The starting design is a nanobody that sits against a helix of its target and a neighbouring loop and strand. The target is a PTS EIIB type-2 domain-containing protein from the Terrabacteria group.

Target sequence: MSQTILVACGTGVATSTHVATALTARLKERGLAVQTKQCRVQDITANLAGVSLVVSTAAAPDSLPVPVLSGVPLLTGIGADDLVDSAESILREKS

Starting nanobody: DVQLQASGGGSVQAGGSLRLSCVASQNVSSFQLMGWYRQVPGSQRERVALIIGGEIEYAGSVEGRFTISRDNAKNSIYLQMNNLKPEDSAVYYCRAISSRLYWGQGTQVTVSS

Computed backbone of the complex, before any changes:
């Protein structure tokens, strides 16, 4: 069964959609089919039901019960492979 | 760059205990996944005990016998291994994930009957 990644941004919907689309495509190349949800950073805690991983382009709340990675590498292109490696490893451990 | 230093391995008789330690060069509070894997020669590394986003998970074969813990003040994670069995013999590796993936060097655990 596919897992859900919550993509959170402090900016508009276009940024969240870009990160969600890029992450989904990269994980599919790794053999992982995932679903994404999108929200604003301030809404993360209200949207955690069924979420395996949060990827946020802005500072997320501390001590979430779900792992959190920065999505910034998918915006800049710097460190994107490391981000996808980390996301893949976390998702495979939780499955 | 983060470095992980694992220690505490050794030889014990079946039924004995060992405590593994993994010291990080940076704050362990930033790790989103951390814990222990083990490997027997010729096999893939297998999960032993993990802390993932604040939740603790154990492999079924070690649940009830092993306890993972974190000490943020000492930048360390621990694996308390009780009631050890010969099948627990392996090289134990600590792992952490933050912005990148990190592995420690292995520490050998040998349990004789």
């Amino acid at each position: 069964m596919s897992q859900t990644i919550l993509v959170a941004c402090g900016t508009g919907v276009a940024t969240s959609t870009h990160v969600a689309t890029a992450l989904t495509a990269r994980l599919k190349e790794r053999g992982l089919a995932v679903q994404t949800k999108q929200c604003r950073v301030q809404d993360i805690t209200a949207n955690l039901a069924g979420v395996s991983l949060v990827v946020s382009t802005a500072a997320a709340p501390d001590s979430l019960p779900v792992p959190v990675l920065s999505g910034v590498p998918l915006l800049t292109g710097i460190g994107a492979d490391d981000l996808v490696d980390s996301a893949e490893s976390i998702l495979r451990e939780k499955s | 760059d983060v470095q992980l230093q694992a220690s505490g391995g050794g030889s014990v008789q079946a039924g004995g205990s060992l405590r593994l330690s993994c010291v990080a060069s940076q704050n362990v509070s930033s790790f989103q996944l951390m814990g222990w894997y083990r490997q027997v020669p010729g096999s893939q590394r297998e999960r032993v005990a993990l802390i993932i986003g604040g939740e603790i998970e154990y492999a079924g074969s070690v649940e009830g016998r092993f306890t993972i813990s974190r000490d943020n003040a000492k930048n360390s994670i621990y694996l308390q291994m009780n009631n050890l069995k010969p099948e627990d013999s392996a090289v134990y590796y600590c792992r952490a994930i933050s912005s990148r993936l990190y592995w420690g060097q292995g520490t050998q655990v040998t349990v004789s009957s």

All structures and binding outcomes here come from a prediction model, not from measurement. Residues are numbered sequentially along each chain, without an antibody numbering scheme.

The nanobody's Leu33, Tyr37, Arg47, Leu50 and Arg95 surround Glu93 on the target helix, with both arginines forming salt bridges to it. CDR3 lies along that helix, while the nanobody's Gln32 and Ile52 meet target Pro67 in the loop. Each variant is made from the best nanobody so far, the incumbent.

## Positions 33 and 98

What happens when Leu33→Thr in CDR1 is paired with Ser98→Glu in CDR3?

Predicted binding is greatly reduced, and neither mutation is kept. Leu33 rests against target Ile90 and Glu93, while Ser98 only grazes target Leu69 and Ser86. The variant has no reliable binding position. Lost hydrophobic packing or a new negative charge near an acidic helix could be responsible, but the effects cannot be separated.

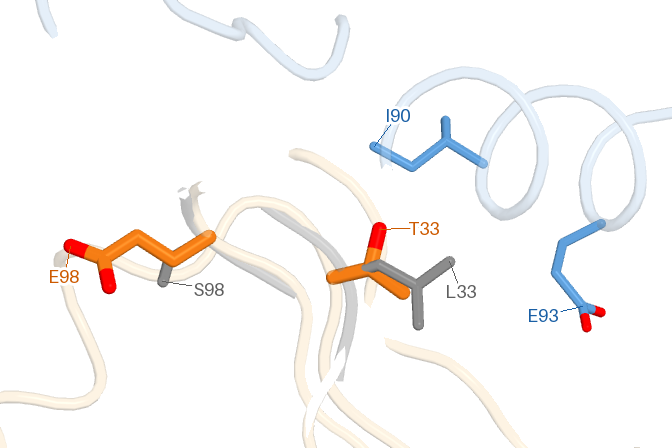
Leu33→Thr and Ser98→Glu are overlaid on the incumbent's pose near target Ile90 and Glu93, with old side chains gray, new ones orange and target residues blue. Here and below, any dashes link polar atoms that lie close in one sampled model; the discussion ignores those that don't recur across predictions.

## Position 101

Does Leu101→Ile in CDR3 make a difference?

Predicted binding is greatly improved, and this variant becomes the incumbent. Both side chains lie against Asp85 and Ser86 on the target helix, so the contacts do not explain the gain. Isoleucine branches closer to the backbone and may help steady the loop.

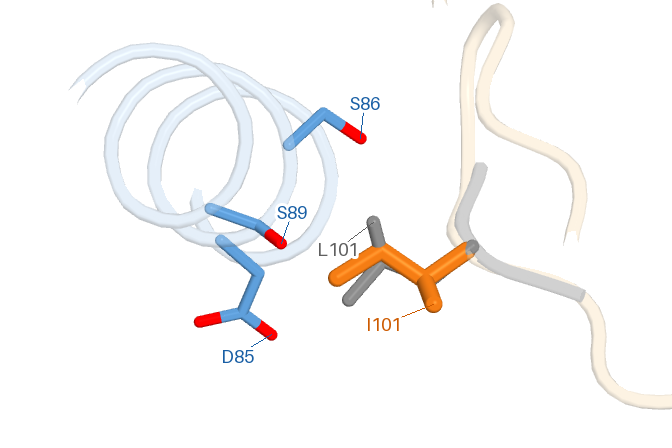
Leu101→Ile is shown beside target Asp85, Ser86 and Ser89.

## Position 33

How does Leu33→Pro fare?

It is expected to reduce affinity sharply and is dropped. Where leucine covers target Ile90 and Glu93, proline leaves the model unable to place the nanobody with confidence. Proline has less reach and restricts the backbone, so it may disturb both the packing and the shape of CDR1.

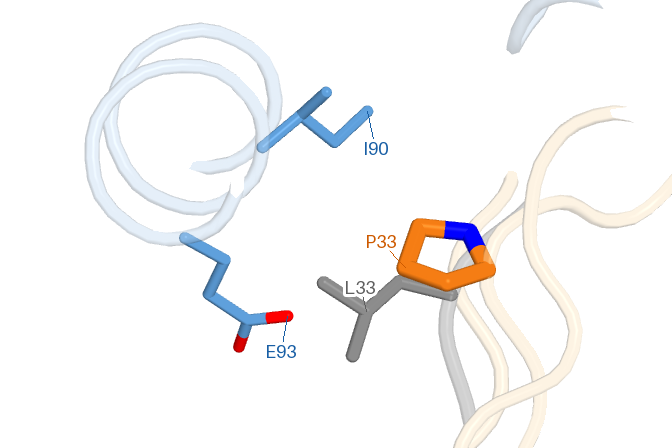
Leu33→Pro is shown near target Ile90 and Glu93.

## Position 53

What does Gly53→Ser do in CDR2?

Predicted binding is essentially unchanged, so glycine stays. Glycine only brushes the target loop from Leu64 to Pro67. Serine packs against target Val66 and Pro67 and hydrogen-bonds to the Val66 backbone. The cost of taking its hydroxyl out of water may cancel what these contacts offer.

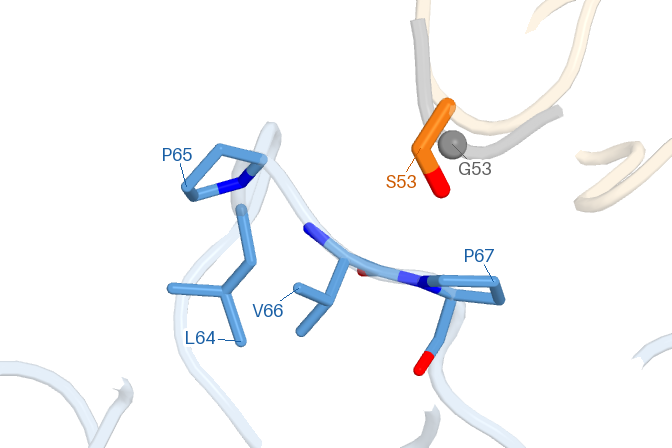
Gly53→Ser faces the target loop from Leu64 to Pro67.

## Position 100

What follows from Arg100→Tyr in CDR3?

Predicted binding is reduced, and the incumbent stands. Arginine lies against target Asp82 and forms a salt bridge with it. Tyrosine keeps only the packing, although the backbone of nanobody Ser99 gains a hydrogen bond to target Ser86. A rigid, neutral ring may suit this acidic stretch of helix less well than a flexible, positive chain.

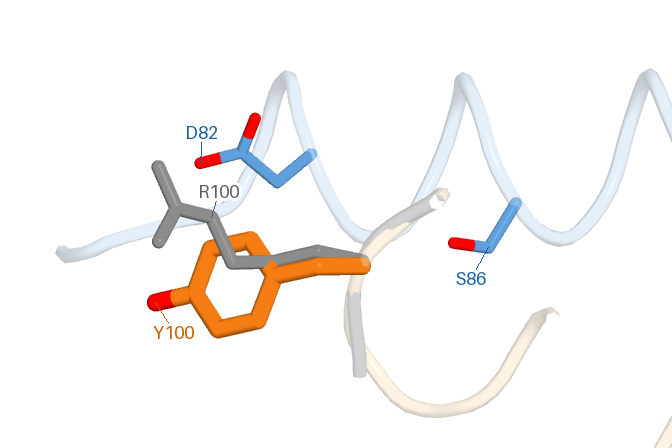
Arg100→Tyr is drawn with target Asp82 and Ser86.

## Position 97

Does Ile97→Val in CDR3 matter?

It leaves predicted binding about the same, and isoleucine is retained. Although one carbon smaller, valine still reaches target Ser86 and Ile90. The backbones of nanobody Ser98 and Arg100 also gain hydrogen bonds to target Ser86, a reminder that extra bonds in a model need not bring a net benefit.

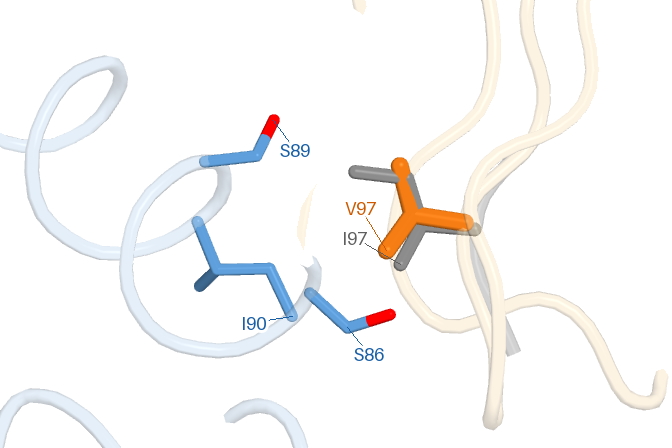
Ile97→Val appears beside target Ser86, Ser89 and Ile90.

## Position 50

What is the effect of Leu50→Phe in CDR2?

A large loss of affinity is predicted, so leucine stays. Leu50 belongs to the cluster around target Glu93, and with phenylalanine there the model finds no dependable arrangement of the complex. The ring may be too bulky for the space among the nanobody side chains that hold the glutamate.

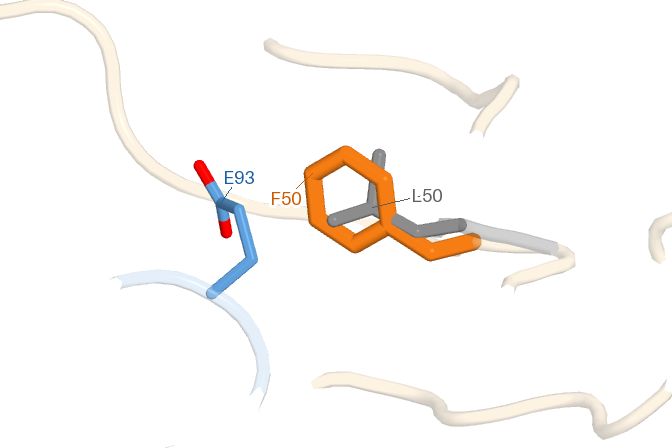
Leu50→Phe is shown with target Glu93.

## Position 99

How does the design respond to Ser99→Asn in CDR3?

The mutation is expected to enhance affinity, and it joins Ile101 in the incumbent. Serine makes only glancing contact with target Asp82, Leu83 and Ser86. Asparagine reaches Ser70 on the target strand, packing against it and hydrogen-bonding to its backbone. The backbones of nanobody Asn99 and Arg100 also bond to target Ser86. The longer amide side chain plausibly lets CDR3 hold strand and helix at once.

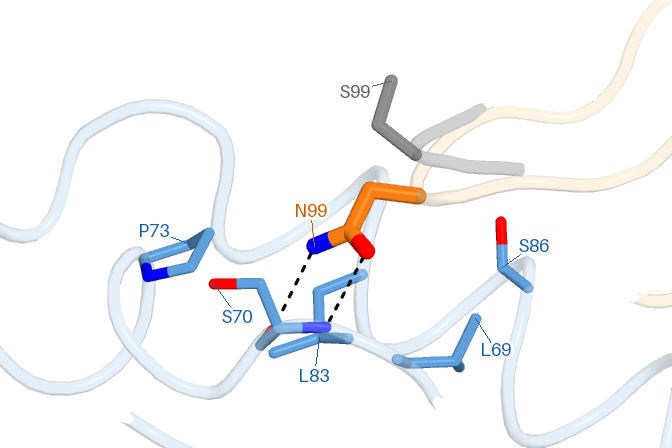
Ser99→Asn sits among target Leu69, Ser70, Pro73, Leu83 and Ser86.

## Positions 53 and 95

What comes of combining Gly53→Ala with Arg95→Phe?

Predicted binding is strongly reduced, and the pair is discarded. In the incumbent, Gly53 skims the target loop, while Arg95 in CDR3 hydrogen-bonds to target Ser89 and forms a salt bridge with target Glu93. The variant cannot be placed reliably. Phenylalanine can make neither polar interaction, which makes it the likelier cause, though this variant does not isolate it.

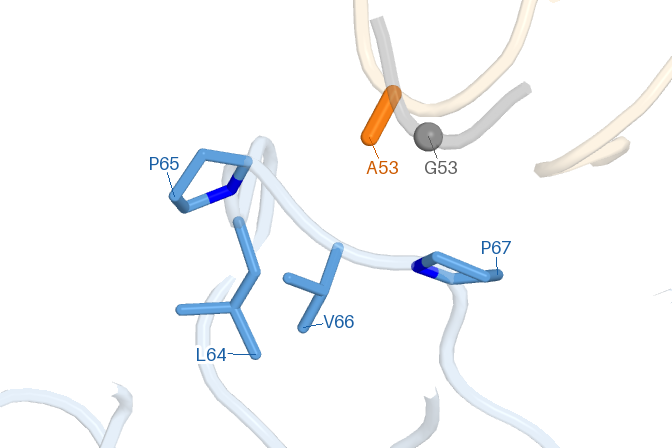
Gly53→Ala is overlaid on the incumbent's pose beside target Leu64 to Pro67.

## Position 50 again

How does Leu50→Trp compare with the incumbent?

It is expected to reduce affinity greatly and is not kept. Leucine's packing against target Glu93 dwindles to a faint touch with tryptophan. Nanobody Leu33 also loses its packing against target Ile90, as does framework Tyr37 against target Glu93. Together with the phenylalanine result, this suggests that a large ring here pushes neighbouring contacts apart.

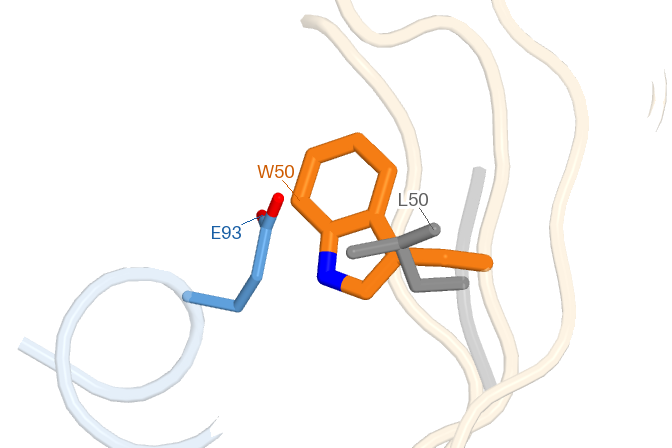
Leu50→Trp is drawn beside target Glu93.

## Position 100 again

What does Arg100→Lys change?

Predicted binding is effectively unchanged, and the incumbent stands. Lysine keeps the packing against target Asp82 and the backbone hydrogen bond to target Ser86, but lacks the salt bridge. That bridge therefore seems dispensable, and tyrosine's setback more likely reflects its shape or lack of charge.

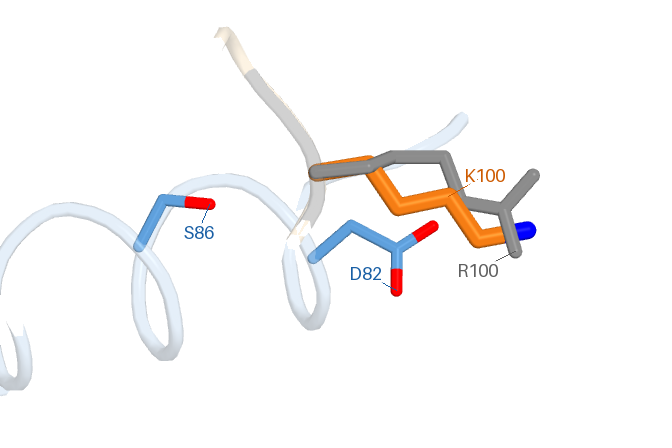
Arg100→Lys appears with target Asp82 and Ser86.

## Positions 53 and 100

What if Gly53→Ala and Arg100→Lys come together?

Predicted binding is improved, and both mutations are carried forward. Alanine settles against target Val66 and Pro67, which glycine hardly reaches, while lysine again keeps arginine's contacts apart from the salt bridge. Since lysine alone is neutral, the gain points to alanine, at least alongside Lys100. Its methyl group may cover this nonpolar patch without the cost of burying serine's hydroxyl.

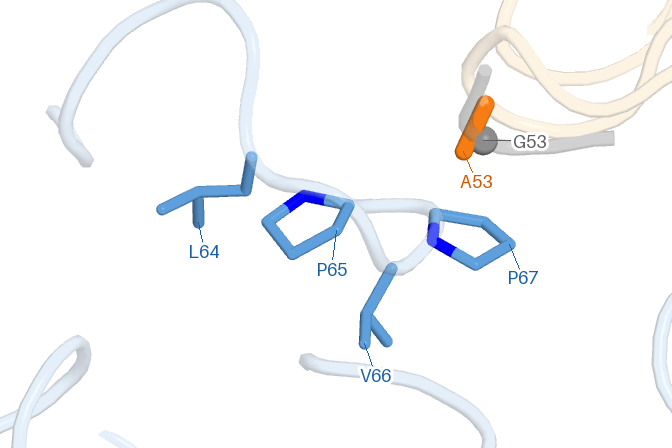
Gly53→Ala is shown against target Leu64 to Pro67.

## Position 53 again

Where does Ala53→Trp lead?

Predicted binding falls steeply, so alanine remains. Tryptophan keeps contact with target Val66 and Pro67 and adds Pro65. However, nanobody Leu33 loses its packing against target Ile90, and nanobody Ile52 loses its own against target Pro67. The ring seems to win local contact by wedging other parts of the interface open.

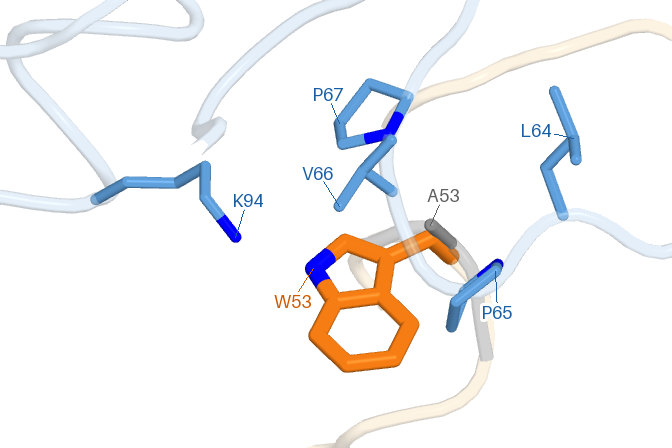
Ala53→Trp is drawn with target Leu64 to Pro67 and Lys94.

## Positions 32 and 99

How do Gln32→Met in CDR1 and Asn99→Ser fare together?

The pair is expected to reduce affinity and is set aside. Methionine preserves glutamine's packing against target Pro67 and Val68 but loses the hydrogen bond to the Val68 backbone. Serine gives up asparagine's contacts with target Ser70 and a bond between its backbone and that of target Leu83. It still bonds to target Ser86, though nanobody Lys100 no longer does. The return to serine undoes an earlier gain, but either mutation could contribute.

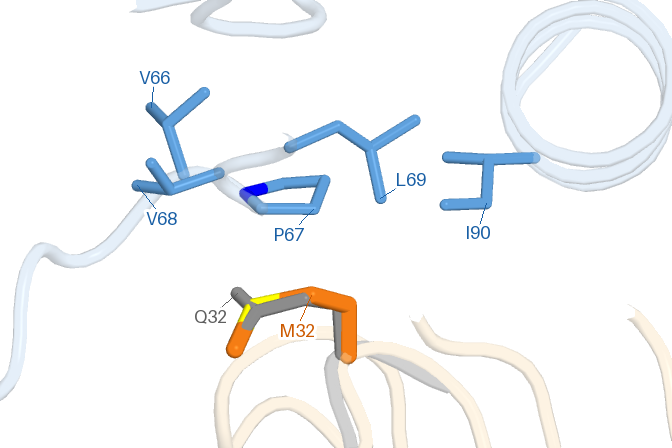
Gln32→Met is shown beside target Val66 to Leu69 and Ile90.

## Tyrosine at position 32

What does Gln32→Tyr do by itself?

Predicted binding is greatly reduced, and glutamine stays. Tyrosine still lies against target Pro67 and Val68, but the hydrogen bond to the Val68 backbone disappears. Its hydroxyl sits at the far end of a rigid ring, probably out of position to replace glutamine's amide.

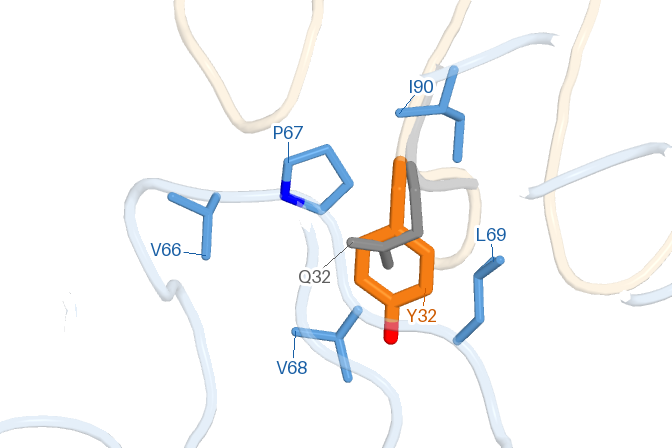
Gln32→Tyr appears near target Val66 to Leu69 and Ile90.

## Phenylalanine at position 32

What is the result of Gln32→Phe?

This too is expected to reduce affinity sharply, leaving the incumbent in place. Packing against target Pro67 and Val68 survives, and the hydrogen bond is again lost. Every replacement tried here lacks that bond, suggesting that the target strand needs a well-placed polar partner. Ring bulk may add to the penalty.

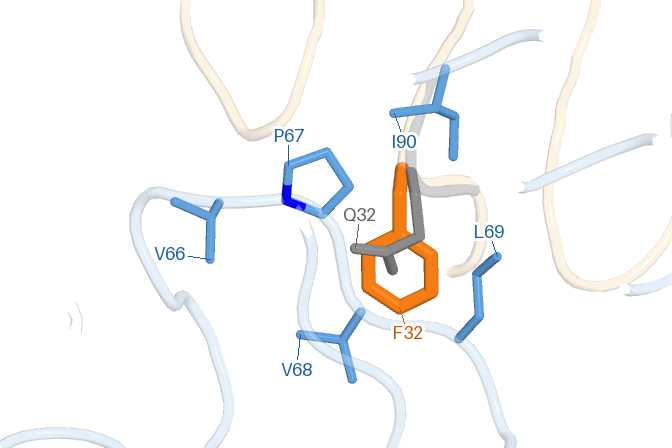
Gln32→Phe is drawn with target Val66 to Leu69 and Ile90.

## Position 52

How does Ile52→Thr in CDR2 affect the design?

Predicted binding is much reduced, and isoleucine is kept. Isoleucine spans target Pro67 in the loop and Lys94 on the helix. Threonine makes no lasting contact with the target, and nanobody Ala53 also loses its packing against Pro67. A smaller, more polar side chain apparently cannot fill this space.

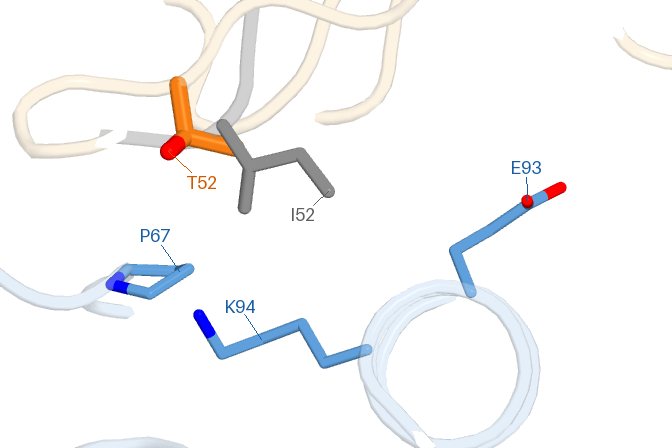
Ile52→Thr is shown near target Pro67, Glu93 and Lys94.

## What this target wants

The best design overall carries Gly53→Ala, Ser99→Asn, Arg100→Lys and Leu101→Ile. Its predicted binding is greatly improved over the start, and its interface is modelled with confidence.

Final nanobody: DVQLQASGGGSVQAGGSLRLSCVASQNVSSFQLMGWYRQVPGSQRERVALIIAGEIEYAGSVEGRFTISRDNAKNSIYLQMNNLKPEDSAVYYCRAISNKIYWGQGTQVTVSS

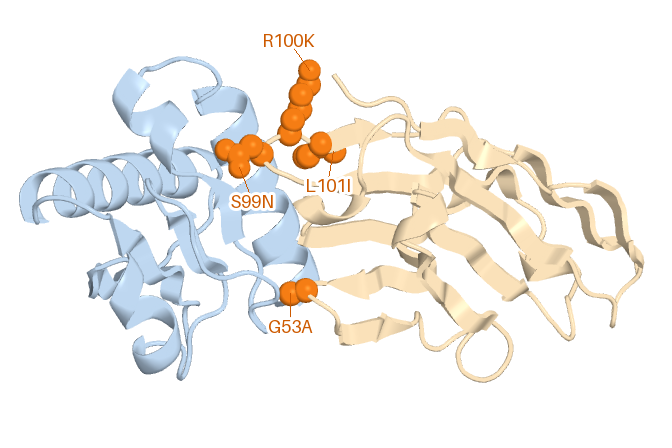
The final complex shows the target in pale blue and the nanobody in pale orange, with side chains that differ from the start as orange spheres.

The predictions favor a binder that encloses target Glu93, using Tyr37, Arg47 and Arg95 as polar partners and leucines at positions 33 and 50 for packing. The roles of Tyr37 and Arg47 rest on modelled contacts alone. Facing the target loop, they favor hydrophobic Ile52 and small, nonpolar Ala53. Along the target strand, they favor the amides of binder Gln32 and Asn99, which hydrogen-bond to its backbone. Against the rest of the helix, binder position 97 accepts isoleucine or valine, position 100 accepts arginine or lysine, and position 101 does better with isoleucine than leucine.

The predictions argue against aromatic rings at binder positions 32, 50, 53 and 100, and probably 95, and against trading Leu33 or Ile52 for shorter or more polar residues.